# Mutating a nanobody against UPF0122 protein GX265_04510

Our target is the UPF0122 protein GX265_04510, from the Terrabacteria group.

Target sequence: MGNLIYYSALYDYYHNLLTDTQKKYFVDYYFNNLSLQEIADNYEVSKNAISKTLIEVTNKLEELEQNLNLYHNHEKIKNILKDYPNIYEKIEEYI

Starting nanobody, numbered sequentially along the chain: EVQLVESGGGLVQPGGSLRLSCVGSGRVIRIYSIGWYRQAPGQEPEFLARIFRFGGIFYADSVKGRFTISRDLAKSTVYLQMDYLKPEDTAVYYCNALSGFREENAWGQGTQVTVSS

A model of the two together, with the target as the first chain:
């Protein structure tokens, strides 16, 4: 759940910067809960190729986050506004 | 608490169309990614489509070109337009809301779609 939570948030910010293949494998693994073997069977490629691509995707998402801080800044804003939940609710969709 | 209510299911002939609705409580449709899944009896749930908070859309290959996901923020609703329906599309259809920042993965009760001659 932790990895799903974190990487889904990064994907939501940065998915337009991924290739179509990267998106397909990421979505199947994290949102469709498919095993590496199931994804490999579906695309007729090796399990290792799926694993390598998923590592490349998560590394790319982390690099984008290191440079752009969209997730990190959202968490900071959420913490700053923890006593003002009505304000957080109004801005949440923009961050 | 996140609440999702699906509607629009029913009986339709092969080749027909249906539009499913997923109404979300509060601001859920604005701040969660929303996905559609289906489950036929005795099978695992199958992912169909997902619309992300900032507008990204992803379709499963099995329904690409036939199904269209869309969002109407004013009505707090995500739609699944299903065209060229086939008997193998018969299932209970569920919407799902996911938020990383709220740490929530919520499901609706489902709506039955039956495609039969």

Every structure and binding change here comes from computation, not from observation.

## I31L+R50Q

Within the binder, the I31L+R50Q change leaves predicted affinity about the same. In CDR1, leucine rests against the target's E92 and E93, just as isoleucine does. In CDR2, glutamine keeps arginine's contact with target F31, so a positive charge seems dispensable there. The starting design remains the current lead.

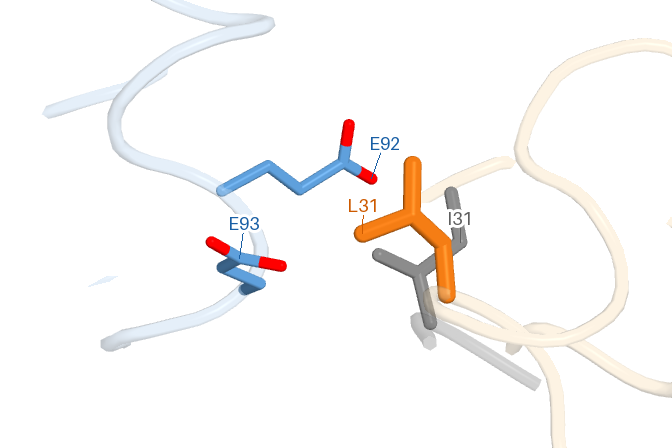
I31L beside target E92 and E93, with the old side chain gray, the new one orange and target residues blue. Each close-up shows one of several predicted models, with close polar atoms joined by dashes; the text counts only contacts that most of the models share.

## F54P

Let's talk about F54P. It is predicted to hurt binding. This CDR2 phenylalanine lies against the target's Y13 and Y94, whereas proline leaves both and meets H15 instead. Binder F52 also loses target D12. Proline probably lacks the reach of the aromatic ring, and it may constrain the loop. We keep F54.

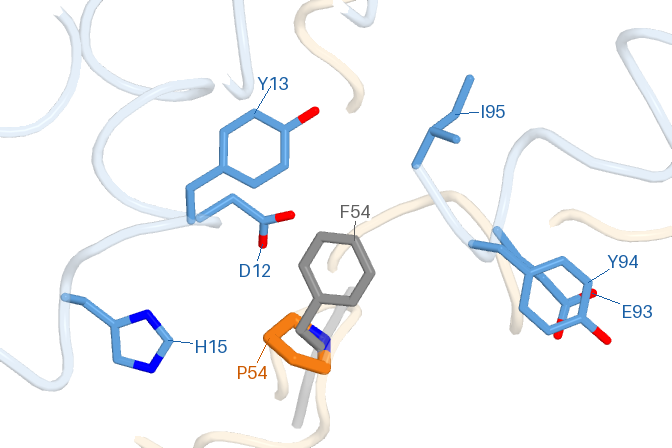
F54P near target Y13, H15 and Y94.

## F58K

Predicted affinity after F58K stands below that of the current lead. This CDR2 ring covers the target's K23, K24 and V27, and lysine retains only K24 and V27. Nearby, binder R53 loses its salt bridge and backbone hydrogen bond to target D12, and binder F54 leaves target Y94. A positive charge beside target lysines is plausibly a poor match, so F58 stays.

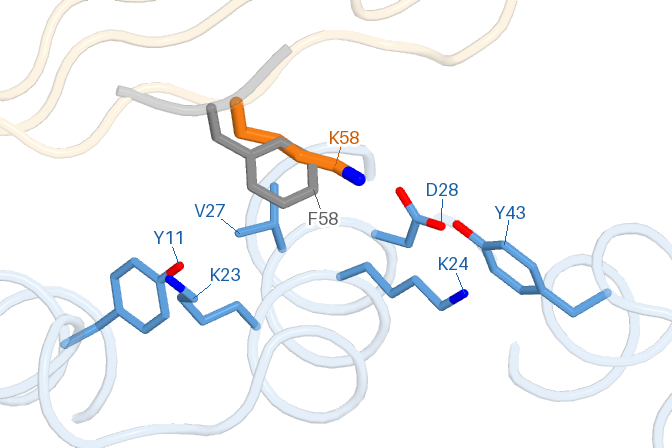
F58K near target K23, K24 and V27.

## R50K+R53I+F101N

Honestly, the R50K+R53I+F101N mutant looks like a large step backward in the predictions. It cannot be placed reliably on the target, so we can only ask what it gives up. Binder R53 forms a salt bridge with target D12 and hydrogen bonds to the backbone of E92 and I95, which an isoleucine side chain cannot do. In CDR3, F101 nestles among target A9, Y13, Y71, H74 and E75. Either loss could matter, and R50K is untested alone. We discard the variant.

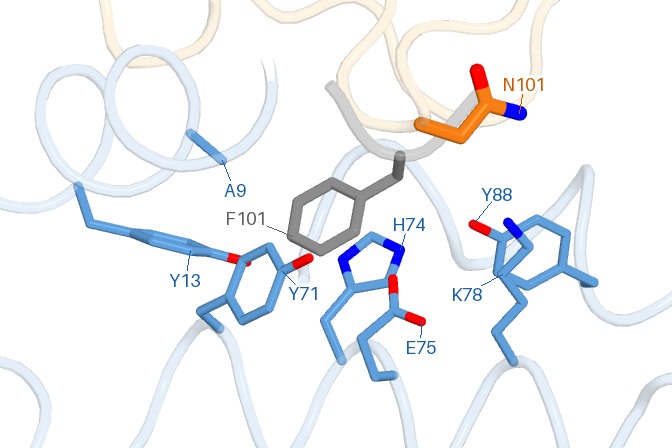
F101N, laid onto the earlier design's pose, near target Y13, Y71, H74 and E75.

## I31T+G100A

Within the binder, the I31T+G100A change increases predicted affinity. Threonine keeps isoleucine's contacts with target E92 and E93, and its polarity may suit those acids. In CDR3, glycine only grazes target I5 and S8, while alanine settles against I5 and A9, plausibly filling a small hydrophobic gap. Both mutations go forward in the new current lead.

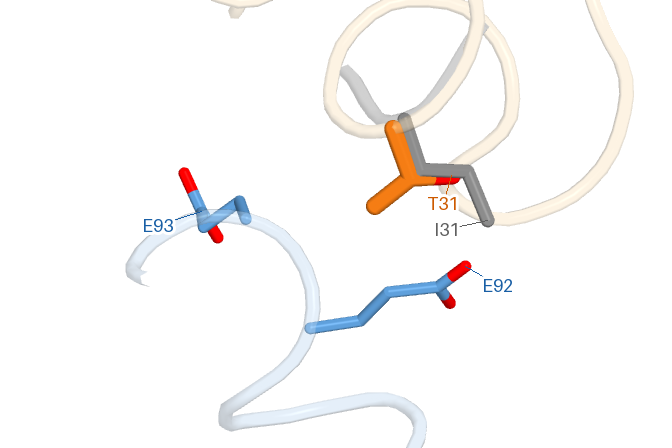
I31T beside target E92 and E93.

## T31I+S99N

Let's talk about T31I+S99N. It doesn't appreciably change predicted binding. Isoleucine meets the same target glutamates as threonine, and CDR3 position 99 only brushes target E92 either way. Binder R102 loses some packing against E92. The tie hints that A100 matters more than T31, though S99N clouds the comparison. The current lead stays.

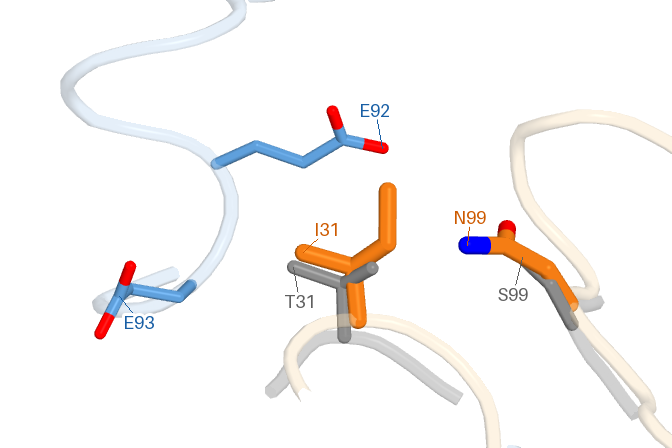
T31I+S99N beside target E92 and E93.

## F101L

Predicted affinity after F101L falls below that of the current lead. Leucine retains target Y71 and H74, along with the backbone hydrogen bond to K78, but loses A9, Y13 and E75. Being hydrophobic is apparently not enough: this pocket seems to suit a broad, flat ring. We leave the leucine behind.

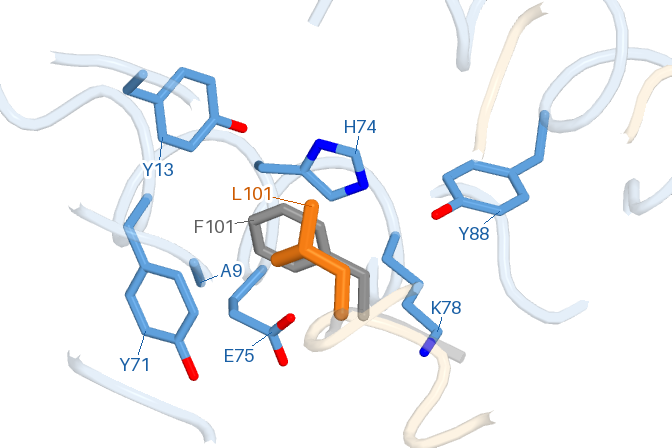
F101L among target A9, Y13, Y71, H74 and E75.

## G56H+F101W+E103G

Honestly, the G56H+F101W+E103G mutant looks like an improvement in predicted binding. In CDR2, glycine scarcely reaches target H15, while histidine lies against H15 and Y11 and hydrogen bonds to Y11. Tryptophan keeps phenylalanine's partners and offers them a larger ring. CDR3 position 103 has no stable contact before or after, and binder R53 loses its backbone hydrogen bond to target D12. We cannot divide the credit, and all three mutations enter the current lead.

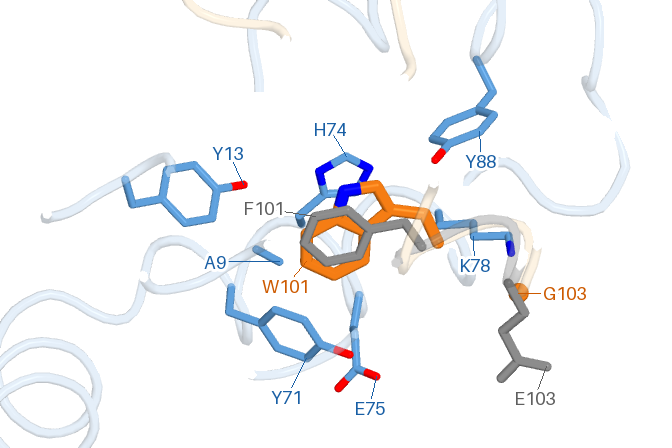
F101W+E103G, with target Y13, Y71, H74, E75 and K78.

## R50K+F52L

Within the binder, the R50K+F52L change decreases predicted affinity. Lysine still touches target F31. At CDR2 position 52, leucine keeps target Y11 and D12 but lets go of F31. Binder F58 picks up that ring, yet the framework loosens: Y37 loses its hydrogen bond to the target's F31 backbone, and F47 leaves target V27 and F31. That loosening may be the cost, and we adopt neither mutation.

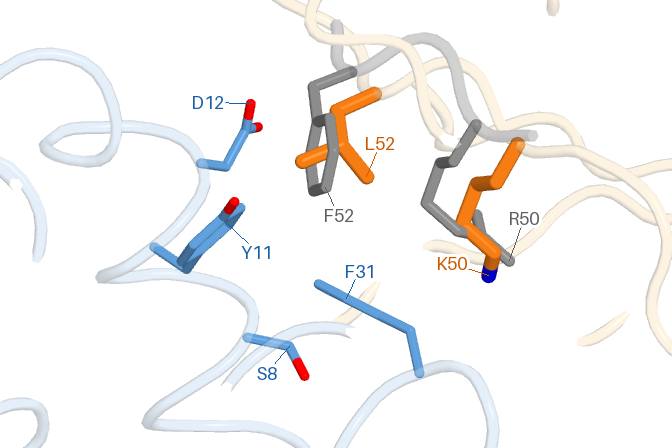
R50K+F52L near target Y11, D12 and F31.

## F52G

Let's talk about F52G. It is predicted to help binding. Glycine gives up the ring's contacts with target Y11 and F31 and only skims D12, but binder F58 now covers Y11 and F31. Binder R53 comes to rest against target D12, although it loses that salt bridge and hydrogen bonds to Y13 and I95. The contacts alone don't explain the gain; perhaps removing the side chain lets its neighbors settle. G52 joins the current lead.

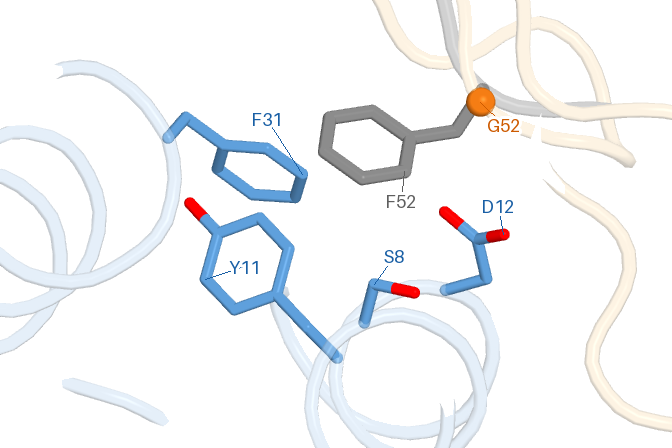
F52G near target Y11, D12 and F31.

## H56Y+W101G

Predicted affinity after H56Y+W101G sits below that of the current lead. Tyrosine extends histidine's contact with target H15 to Y11 and D12. Glycine, however, vacates the pocket around target Y13, Y71 and H74, making only a backbone hydrogen bond to K78. Binder F58 also shifts from target Y11 and F31 toward K23 and K24. The empty pocket is the likely culprit, and we pass on both mutations.

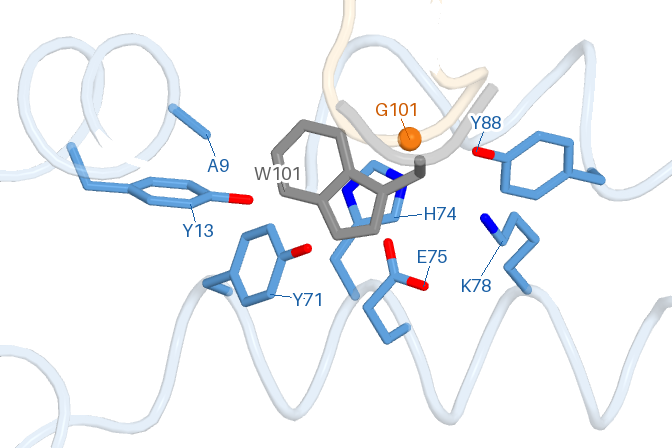
W101G among target Y13, Y71, H74 and K78.

## F54I+N105L

Honestly, the F54I+N105L mutant looks like a major step backward in predicted binding. In the current lead, F54 touches target D12, Y13 and I95, whereas isoleucine hardly reaches D12. In CDR3, leucine trades asparagine's faint contact with target L4 and I5 for packing against M1. Binder A100 and W101 also weaken their hold on target Y71. As with proline, losing the ring at 54 is a plausible cause, though it isn't isolated here. We drop the pair.

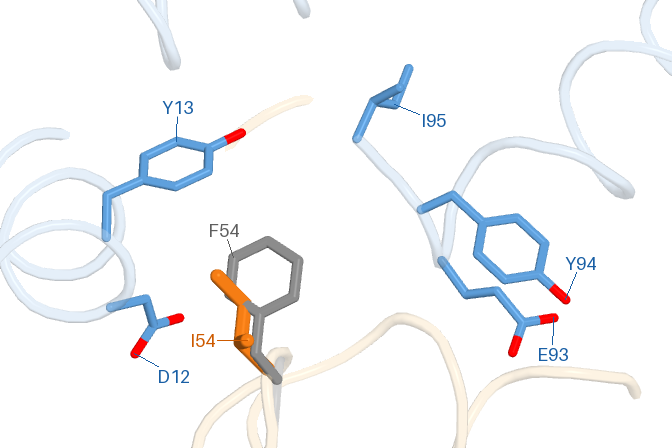
F54I near target D12, Y13 and I95.

## R50Y+F58D+W101H

Within the binder, the R50Y+F58D+W101H change leaves predicted affinity roughly unaltered. Tyrosine keeps target F31, adds Y11 and hydrogen bonds to D12. Aspartate loses target F31 but hydrogen bonds to Y11. Histidine gives up target A9, yet stays in the pocket and hydrogen bonds to Y13, H74 and E75. New polar contacts may be offsetting lost hydrophobic surface. We stay with the current lead.

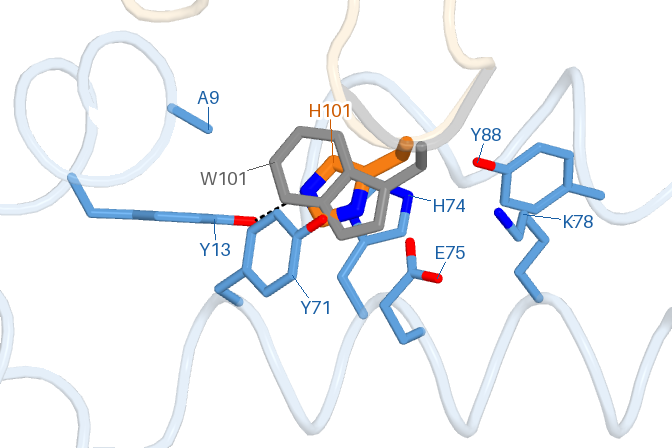
W101H among target Y13, Y71, H74 and E75.

## R102I

Let's talk about R102I. It hurts modelled binding. This CDR3 arginine lies along target E92 and forms a salt bridge with it, while isoleucine merely grazes K78. With no other mutation involved, we have good reason to infer that a long, positive side chain suits this spot. R102 stays.

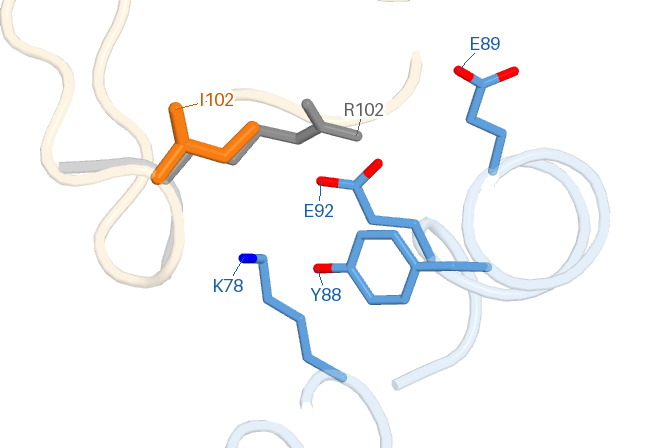
R102I near target K78 and E92.

## R30L+G52I+A100S

Predicted affinity after R30L+G52I+A100S stands far below that of the current lead. In CDR1, leucine still touches target E93 but cannot keep arginine's salt bridge. Isoleucine fills the space at 52, meeting target D12 and H15, and binder F54 loses target I95. Serine keeps alanine's contacts with target I5 and Y71 and adds a hydrogen bond to Y71. Lost charge pairing and renewed crowding may outweigh that bond. None of these goes forward.

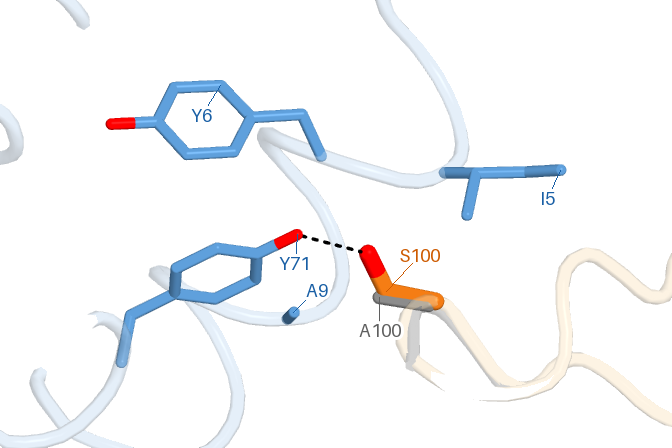
A100S beside target I5 and Y71.

## F54V+W101I+R102H

Honestly, the F54V+W101I+R102H mutant looks like a step backward in the predictions. Valine loses target Y13 and I95, only brushing D12 and H15. Isoleucine stays against target Y71, H74 and E75 but misses A9 and Y13. Histidine touches target Y88 and replaces the E92 salt bridge with a hydrogen bond. Each mutation could contribute, and we keep the current lead.

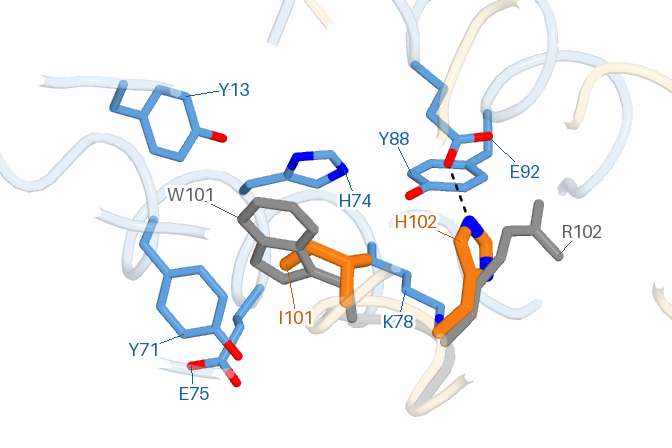
W101I+R102H near target Y13, Y71, Y88 and E92.

## G52E+R102T+E104D

Within the binder, the G52E+R102T+E104D change lowers predicted affinity. Glutamate puts a negative charge beside target D12, where repulsion is likely, and threonine abandons the salt bridge to target E92. CDR3 position 104 stays marginal to target I5. CDR1 also slips from target E93, with binder R27 pairing with E92 instead. We set this variant aside.

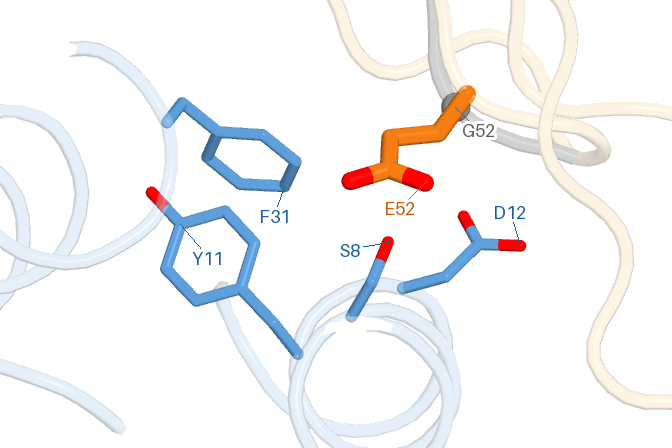
G52E near target Y11, D12 and F31.

## T31R+G52F+W101F

Let's talk about T31R+G52F+W101F. It is predicted to hurt binding. Arginine gains a salt bridge to target E92 and a hydrogen bond to the E89 backbone, but binder R27 loses both E89 and E93, so the arginines may compete. Phenylalanine at 52 regains target Y11, D12 and F31, reversing a favorable mutation, while the smaller ring at 101 loses target A9. The current lead holds.

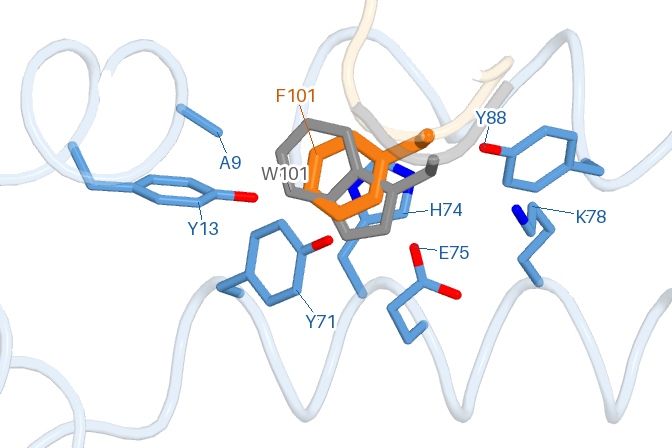
W101F among target A9, Y13, Y71, H74 and E75.

## What this target wants from a binder

The overall best design carries I31T+F52G+G56H+G100A+F101W+E103G, and it is predicted to bind far better than the start, with a confidently modelled interface.

Final sequence: EVQLVESGGGLVQPGGSLRLSCVGSGRVIRTYSIGWYRQAPGQEPEFLARIGRFGHIFYADSVKGRFTISRDLAKSTVYLQMDYLKPEDTAVYYCNALSAWRGENAWGQGTQVTVSS

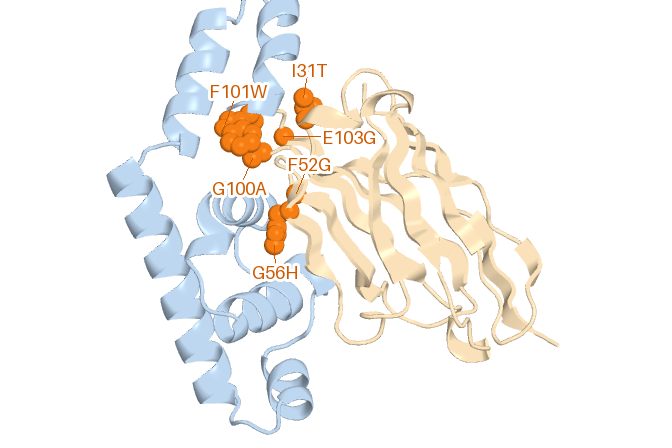
The final complex, with the target pale blue, the binder pale orange and side chains that differ from the start as orange spheres.

The predictions favor an aromatic ring at binder position 101, in the pocket lined by target A9, Y13, Y71, H74 and E75. Tryptophan serves best overall, histidine ties in combination, and variants with aliphatic residues or glycine fall behind. Next door, a small alanine at 100 fits against target I5 and Y71.

They also favor phenylalanine at binder 54, against target D12, Y13 and I95, and an open space at 52. Binder F58 then covers target Y11, V27 and F31, while H56 meets H15. Binder Y37, F47 and R50 complete the hold on target F31, although 50 tolerates substitution in some combinations, as does 31.

At the target's acidic end, the predictions favor arginines: binder R102 for target E92, and R27 and R30 for E93, with binder R53 linking target D12 to the E92 backbone. They disfavor losing the rings at 54 and 101, removing the charge at 102, placing lysine at 58, and putting bulk or negative charge at 52.